User: The target is an SH3 domain-containing protein from Sphingomonadales.

Target sequence: MDKPDPRSVPLRGDLAHIALAGKYFVPHYAVPQPRTVMPGGAPLLAADEDGGEELCSLMEGDSFEVLDIAGAWAWGCLSVDGPVGYVQLDRLEPLS

Starting nanobody, numbered sequentially: EVQLVESGGGLVQAGGSLRLSCVASGIDVSDDPLAWYRQPPGNERDWVATIAGDNLFYADSVKGRFTVSRDNAKNTLYLQMNSLEPEDTATYYCWDFDNRIWGQGTLVTVSS

This is the structural model for those sequences.
């Protein structure tokens, strides 16, 4: 039973991207909430901490699909196929 | 090339019904996770419903009134909308999660 790659499959513990229903059974499915990256961009990190491994760099105006928010961090993805990771919440435009 | 084409929108009185269609090409609607979204005038696009495999999901605001379904022979996704209210006024879009493509949208206007 191979575990999916957490950097490419938006599945974490008991939560998964809603498009993964039917492929992965979890208690909760999240509908992606697209957010726009603020001026200055933001790193997409593998962990919810400053100085974590940067998976890629998001640029101003990029759309990030938020699946969960905890503290100062948003967990999400660029698409259901990834990449998957963490962005600081204050680097995303607030919901209006 | 993947294409989604919505239709079936129009003007309807509150309490009425409409069925929206999303005809797909370049994909098989039975295979891909698909969704309906809507964008009310002056607002952001909101999620309405998702079909993924045999699983159906609905936003709380539409549960019990809206039904998503597929017709695989016609390669078409449907949204049956019953008991419509003015707050349902929006442009409705279908979305393919795997290909990240929207349709052009179909406008639904619900008058009181």
């Amino acid at each position: 039973m191979d575990k999916p790659d957490p950097r490419s499959v938006p599945l974490r513990g008991d939560l998964a991207h809603i498009a993964l229903a039917g492929k992965y059974f979890v208690p909760h499915y999240a509908v992606p909430q697209p957010r726009t990256v603020m001026p200055g961009g933001a790193p997409l990190l593998a962990a919810d901490e400053d100085g974590g491994e940067e998976l890629c760099s998001l640029m101003e105006g990029d759309s990030f699909e938020v699946l969960d928010i905890a503290g100062a961090w948003a967990w999400g993805c660029l698409s259901v196929d990834g990449p998957v990771g963490y962005v600081q919440l204050d680097r995303l435009e607030p919901l209006s | 090339e993947v294409q989604l084409v919505e239709s079936g929108g129009g003007l309807v009185q509150a309490g009425g019904s409409l069925r929206l269609s999303c005809v797909a090409s370049g994909i098989d609607v039975s295979d891909d996770p698909l969704a309906w979204y809507r964008q009310p005038p002056g607002n952001e696009r909101d999620w309405v419903a998702t079909i993924a495999g045999d699983n159906l999901f609905y936003a709380d605001s539409v549960k019990g009134r809206f039904t998503v379904s597929r017709d695989n022979a016609k390669n078409t996704l449907y949204l049956q909308m019953n008991s419509l209210e003015p707050e349902d006024t929006a442009t409705y879009y279908c979305w393919d999660f795997d290909n990240r493509i929207w349709g052009q949208g179909t406008l639904v206007t619900v008058s009181s």

The structures and binding effects here, however plausible, are computed rather than measured.

The first mutation is P33L, in the binder's CDR1, where Pro33 rests against target Ala19. Which binds more strongly, this variant or the starting template?

Expert: The template is predicted to bind far more strongly. The variant has no reliable placement on the target. Proline is compact and restrains the backbone, so leucine may crowd Ala19 or loosen the loop.

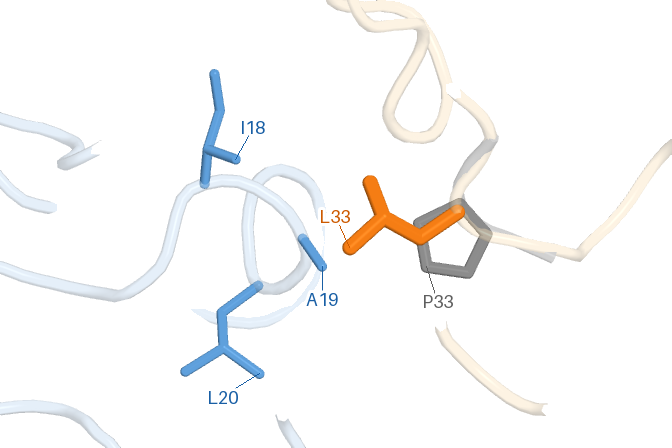
P33L overlaid on the template's pose near target Ile18, Ala19 and Leu20, with the old side chain gray, the new one orange and target residues blue. Only one of the repeated predictions is pictured each time, with dashes for its possible hydrogen bonds; a bond that most other predictions lack is treated as absent in the text.

User: Binder Phe97, in CDR3, contacts target His17, Ile18, Ala19 and Pro32. What does F97R do to binding?

Expert: It weakens predicted binding greatly, leaving no dependable pose. This largely nonpolar patch probably suits an aromatic ring better than a flexible, charged chain.

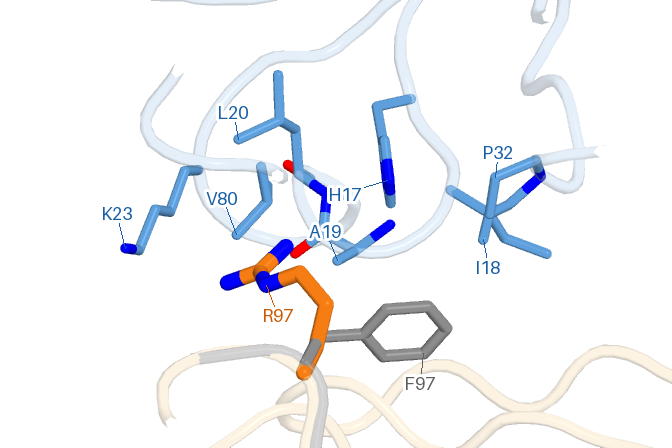
F97R overlaid on the template's pose, with target His17, Ile18, Ala19 and Pro32.

User: In CDR2, binder Phe57 lies against target Ile18, Ala21 and Tyr29. Tell me if F57W compromises binding.

Expert: Yes, predicted binding is badly compromised, and the arrangement of the complex becomes uncertain. Tryptophan is still aromatic, but its larger ring system may not fit among those residues.

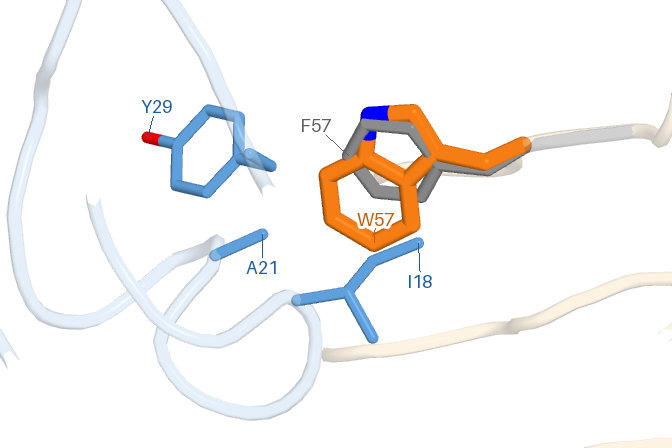
F57W superimposed on the template's pose, beside target Ile18, Ala21 and Tyr29.

User: P33N and F57Y together change the binder's proline on target Ala19 and its ring on target Ile18, Ala21 and Tyr29. How does this variant fare against the template?

Expert: It fares far worse in the prediction, with no trustworthy pose. Both mutations bring polar groups to mostly nonpolar contacts, but this round cannot separate their effects.

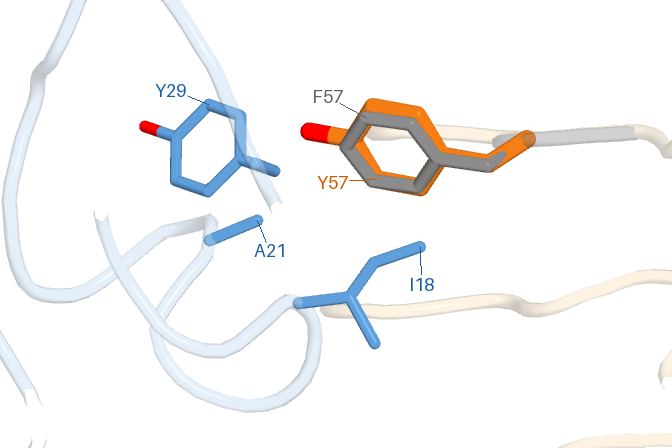
F57Y laid onto the template's pose, with target Ile18, Ala21 and Tyr29.

User: Binder Ala52, in CDR2, touches target Ala21. Does A52W reduce affinity?

Expert: Yes, it sharply reduces predicted affinity, and no clear binding mode emerges. Where one alanine meets another, there is probably too little room for tryptophan.

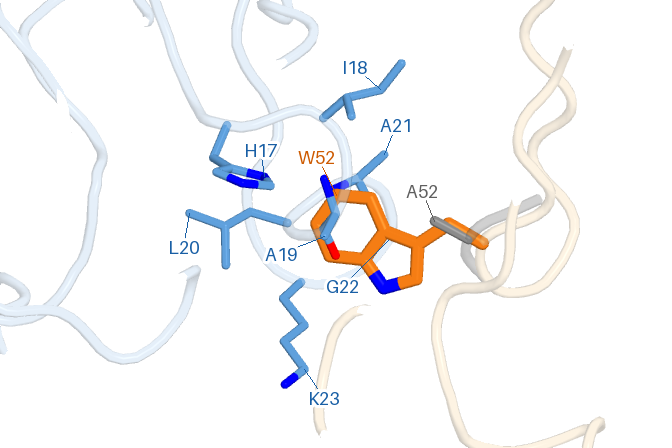
A52W overlaid on the template's pose, along target His17 to Lys23.

User: Back to binder Phe97, on target His17, Ile18, Ala19 and Pro32. If F97Y were the only difference from the template, would binding remain the same?

Expert: No, it is predicted to increase greatly, and this variant becomes the template. Tyr97 keeps His17, Ile18 and Ala19, though Pro32 drops out of contact in this model. Binder Ala52 now also reaches target Ala19, and binder Asn55 hydrogen-bonds to the backbone of target Ala21. Keeping the ring while adding a hydroxyl may seat the binder better, but the hydroxyl shows no partner that would explain the gain.

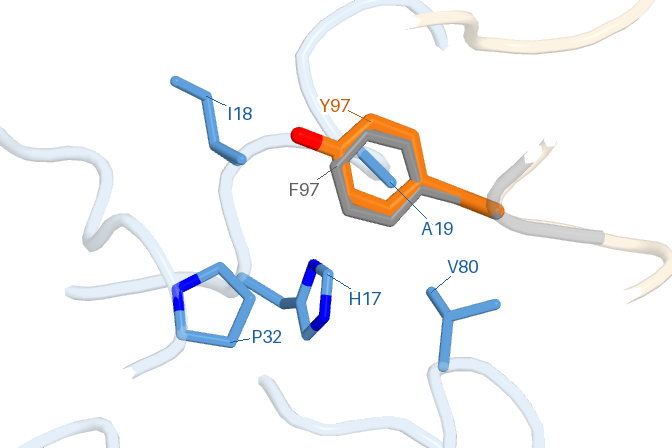
F97Y with target His17, Ile18, Ala19, Pro32 and Val80.

User: That CDR2 residue, Asn55, both touches and hydrogen-bonds to target Ala21, while binder Asp98 in CDR3 sits near the like-charged target Asp81. Rank N55R with D98E against the template.

Expert: The variant appears stronger in the prediction, so both mutations carry forward. Arg55 gives up the backbone bond but lies against target Ala21, Phe25 and Tyr29, hydrogen-bonding to Tyr29. Glu98 contacts target Val80, and binder Arg100 trades a hydrogen bond with target Ser79 for one with the backbone of target Leu78. Longer side chains plausibly reach more surface and ease the repulsion, though neither mutation can be credited alone.

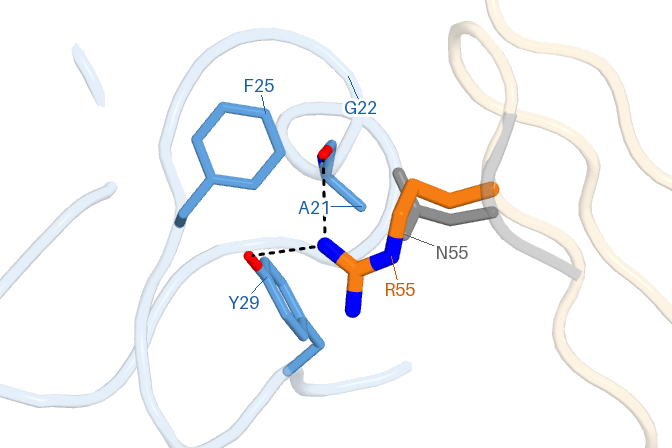
N55R with target Ala21, Gly22, Phe25 and Tyr29.

User: In this template, binder Pro33 meets target Ala19, and binder Tyr97 meets target His17, Ile18, Ala19 and Pro32. What do P33I and Y97F do to binding?

Expert: They weaken predicted binding severely, and the pose becomes unreliable. Y97F undoes a favorable mutation and isoleucine resembles the leucine tried at 33, so both may contribute.

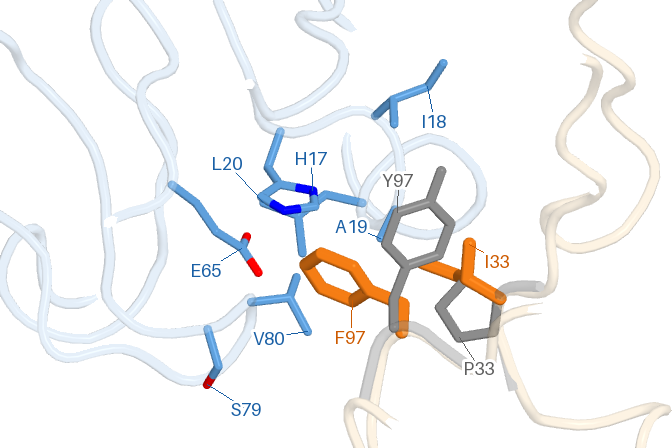
Y97F and P33I overlaid on the template's pose, with target His17 to Leu20, Ser79 and Val80.

User: Binder Thr50, in CDR2, touches target Ile18, next to Pro33's partner Ala19. Tell me if P33Y with T50V compromises binding.

Expert: Yes, the predicted loss is large, with no convincing placement. Valine is about threonine's size, so the bulky tyrosine is the likelier cause, but losing the threonine hydroxyl could also matter.

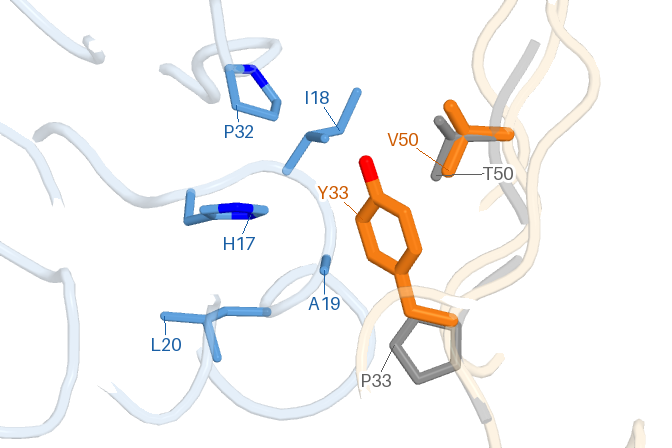
P33Y and T50V laid onto the template's pose, near target His17 to Leu20 and Pro32.

User: How does P33W alone, at that same contact with target Ala19, fare against the template?

Expert: It is predicted to fare far worse, and its pose is unresolved. As with leucine, a larger side chain lacking proline's backbone restraint seems a poor match here.

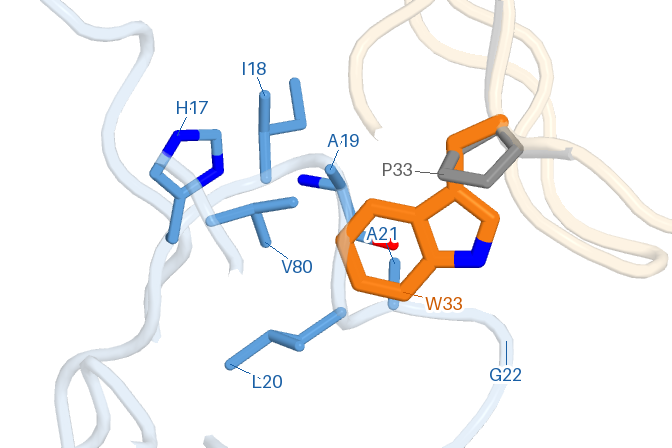
P33W superimposed on the template's pose, along target His17 to Gly22.

User: Does T50Y, replacing the binder's threonine on target Ile18, reduce affinity?

Expert: Yes, computed affinity falls steeply, and no reliable complex emerges. Binder Trp47, Phe57 and Tyr97 already surround Ile18, probably leaving no space for another ring.

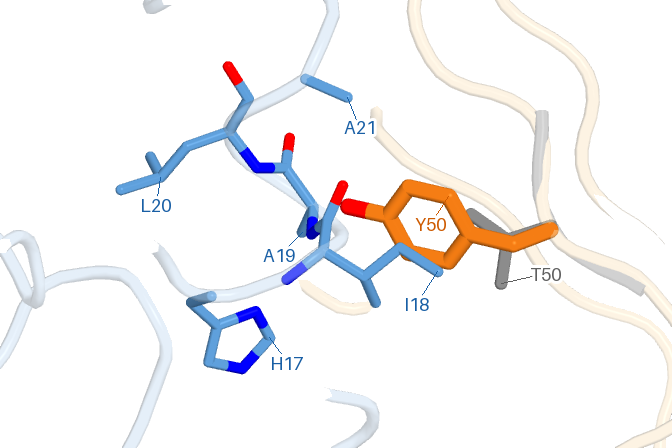
T50Y overlaid on the template's pose, beside target His17 to Ala21.

User: Binder Phe57 still contacts target Ile18, Ala21 and Tyr29. If F57Y were the only difference, would binding remain the same?

Expert: No, it is predicted to decrease greatly. Tyr57 keeps the same partners, while binder Glu98 loses target Val80. The hydroxyl may be awkward to accommodate, but the contacts do not explain so large a drop.

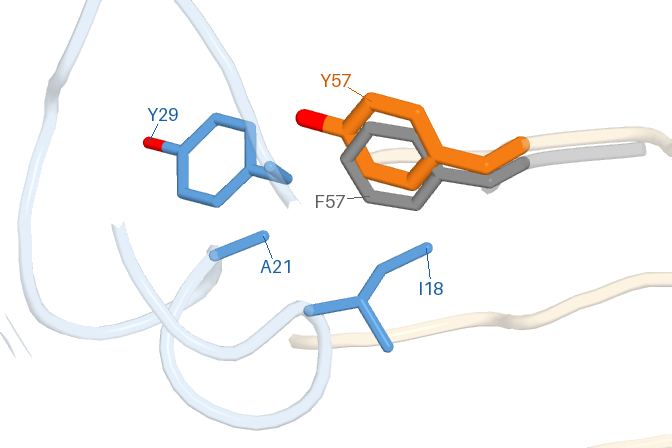
F57Y with target Ile18, Ala21 and Tyr29.

User: Binder Arg55 lies on target Ala21 and Phe25 and hydrogen-bonds to target Tyr29, while Phe57 shares Ala21 and Tyr29 and covers Ile18. Rank R55L with F57T against the template.

Expert: The template is far stronger in the prediction, and the variant's pose is doubtful. Leucine cannot make arginine's hydrogen bond and threonine covers less than a ring, so either could be responsible.

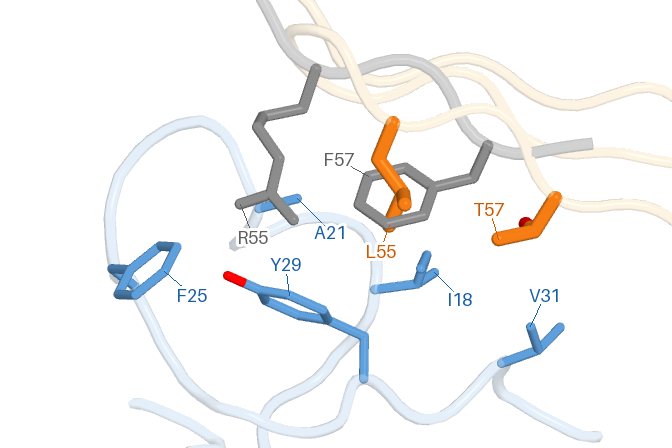
R55L and F57T with target Ile18, Ala21, Phe25, Tyr29 and Val31.

User: Binder Gly53, in CDR2, just grazes target Gly22. Binder Arg100, in CDR3, touches target Ser79 and hydrogen-bonds to the target's Leu78 backbone. What do G53Y and R100F do?

Expert: They weaken predicted binding greatly, with no credible pose. Tyrosine may crowd or strain the loop, and phenylalanine has no side-chain donor for Leu78. The two effects are not separated.

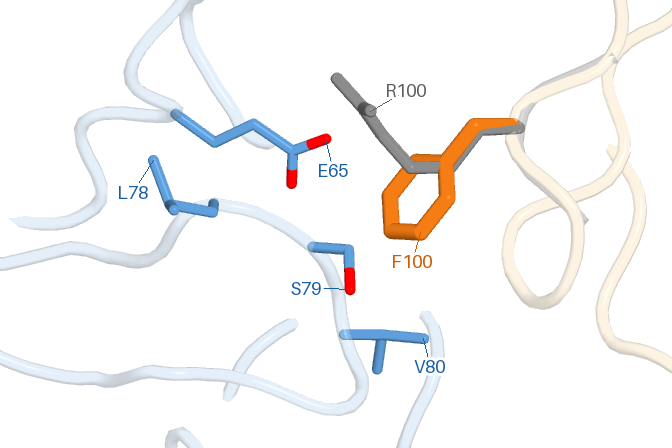
R100F overlaid on the template's pose, with target Glu65, Leu78, Ser79 and Val80.

User: P33I with R55L changes the binder's contact with target Ala19 and its reach to target Ala21, Phe25 and Tyr29. Tell me if that compromises binding.

Expert: Yes, severely, according to the prediction, and the binder has no settled placement. Losing proline may be enough, though the hydrogen bond to Tyr29 is also forfeited.

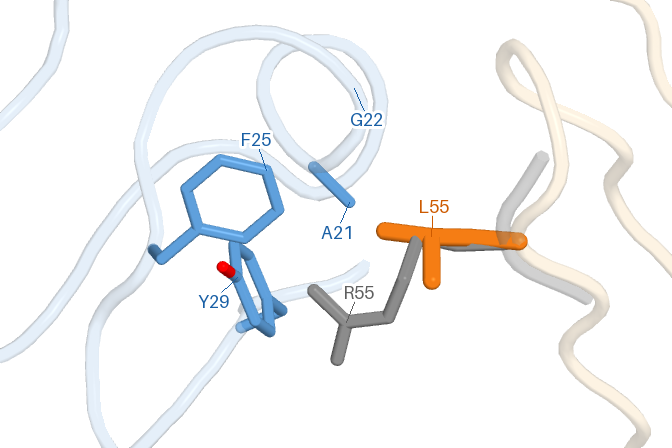
R55L laid onto the template's pose, with target Ala21, Gly22, Phe25 and Tyr29.

User: Binder Ala52 touches target Ala19 and Ala21, and binder Phe57 touches target Ile18, Ala21 and Tyr29. How does A52M with F57M fare?

Expert: It fares far worse in the prediction, and the binder adopts a different pose. Met52 now meets target Ile18 and Val31, and Met57 meets target Pro32. Added bulk at 52, the missing ring at 57, or both may have disrupted the original fit.

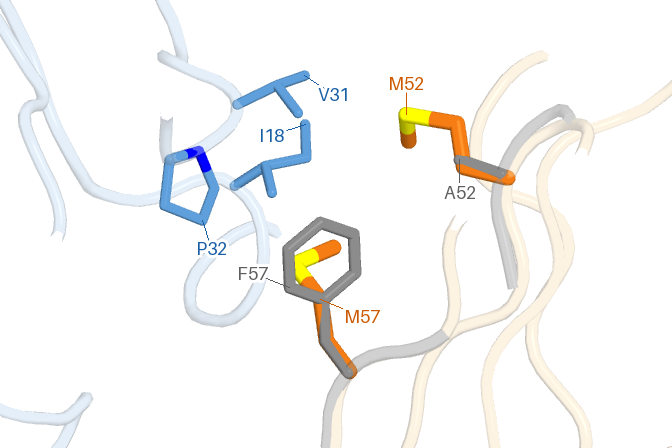
A52M and F57M near target Ile18, Val31 and Pro32, with the old binder laid onto the new pose.

User: In CDR3, binder Trp95 only brushes target Glu65, while Arg100 contacts target Ser79 and hydrogen-bonds to the target's Leu78 backbone. Do W95Y and R100Q reduce affinity?

Expert: No, they raise predicted affinity, and both join the template. Tyr95 still only brushes Glu65. Gln100 keeps the Leu78 bond and Ser79 contact and adds a hydrogen bond to Glu65, although binder Glu98 now lies near the like-charged target Asp81. Glutamine's amide may fit these polar partners well, but its share of the gain is not isolated.

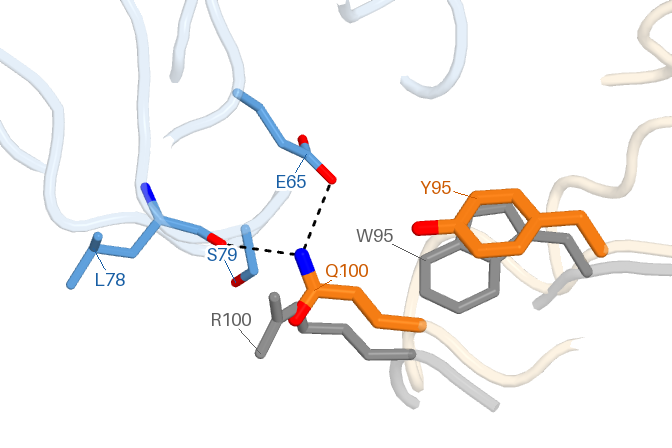
R100Q and W95Y with target Glu65, Leu78 and Ser79.

User: Binder Pro33 still rests on target Ala19, and Arg55 on target Ala21, Phe25 and Tyr29. With P33Y and R55V as the only differences, would binding remain the same?

Expert: No, it is expected to decrease greatly, and the pose is uncertain. Tyrosine probably crowds position 33, and valine lacks arginine's reach and hydrogen bonding. Either could account for it.

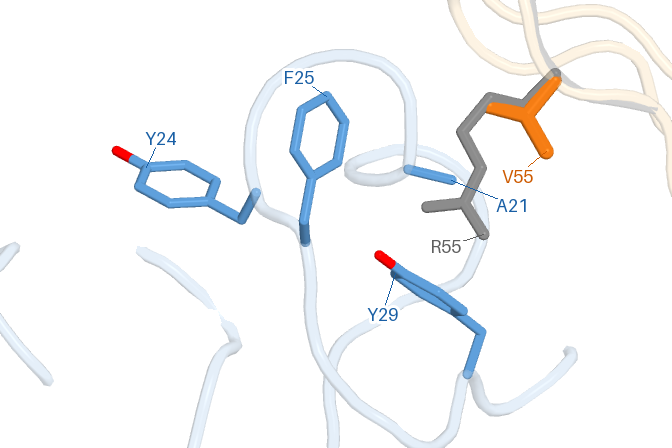
R55V overlaid on the template's pose, with target Ala21, Tyr24, Phe25 and Tyr29.

User: Rank G53N with F57Y against the template. They replace the binder's glycine skimming target Gly22 and its ring on target Ile18, Ala21 and Tyr29.

Expert: The template is predicted to bind far more strongly, and the variant has no dependable pose. F57Y alone was very costly earlier, so this says little about G53N.

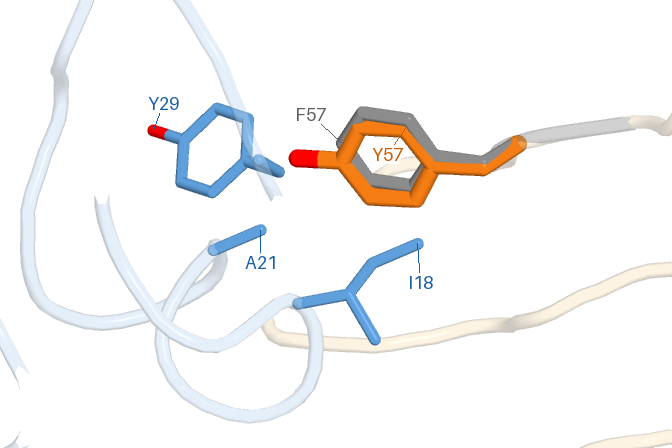
F57Y superimposed on the template's pose, with target Ile18, Ala21 and Tyr29.

User: Which design comes out best overall?

Expert: The current template, carrying N55R, W95Y, F97Y, D98E and R100Q. It is predicted to bind far better than the start, and its modelled interface is confident.

Final sequence: EVQLVESGGGLVQAGGSLRLSCVASGIDVSDDPLAWYRQPPGNERDWVATIAGDRLFYADSVKGRFTVSRDNAKNTLYLQMNSLEPEDTATYYCYDYENQIWGQGTLVTVSS

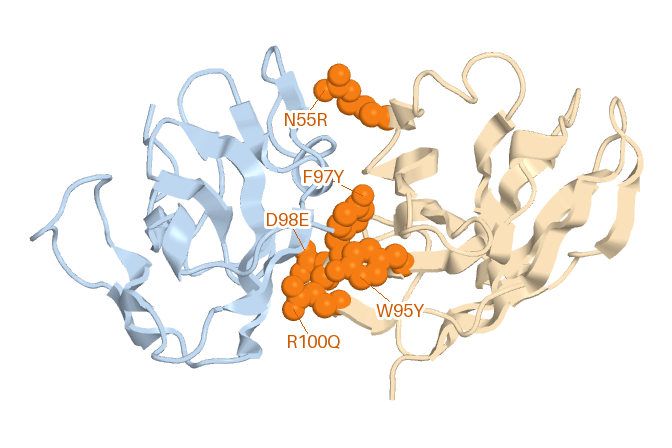
The final complex, with the target pale blue, the binder pale orange and side chains that differ from the start as orange spheres.

User: What does this target want from a binder?

Expert: The predictions favor a close, mostly nonpolar fit around target Ile18, Ala19 and Ala21. On the binder, that means proline at 33, small residues at 50 and 52, phenylalanine at 57 and tyrosine at 97. Framework Trp47, never varied, also covers target Ile18 and Val31.

Around that core, they favor polar side chains that reach hydrogen-bond partners: Arg55 for target Tyr29, and Gln100 for target Glu65 and the Leu78 backbone. Binder Glu98 contacts target Val80 but remains near Asp81, and framework Glu44 hydrogen-bonds to the backbone of target Ser96. The mutations at 55, 95, 98 and 100 arrived in pairs, so their individual value is less certain.

The predictions argue against replacing Pro33 or Phe57, putting bulky rings at 50 or 52, or placing arginine at 97. Even similar rings are not interchangeable: an added hydroxyl greatly improves computed binding at 97 and greatly weakens it at 57.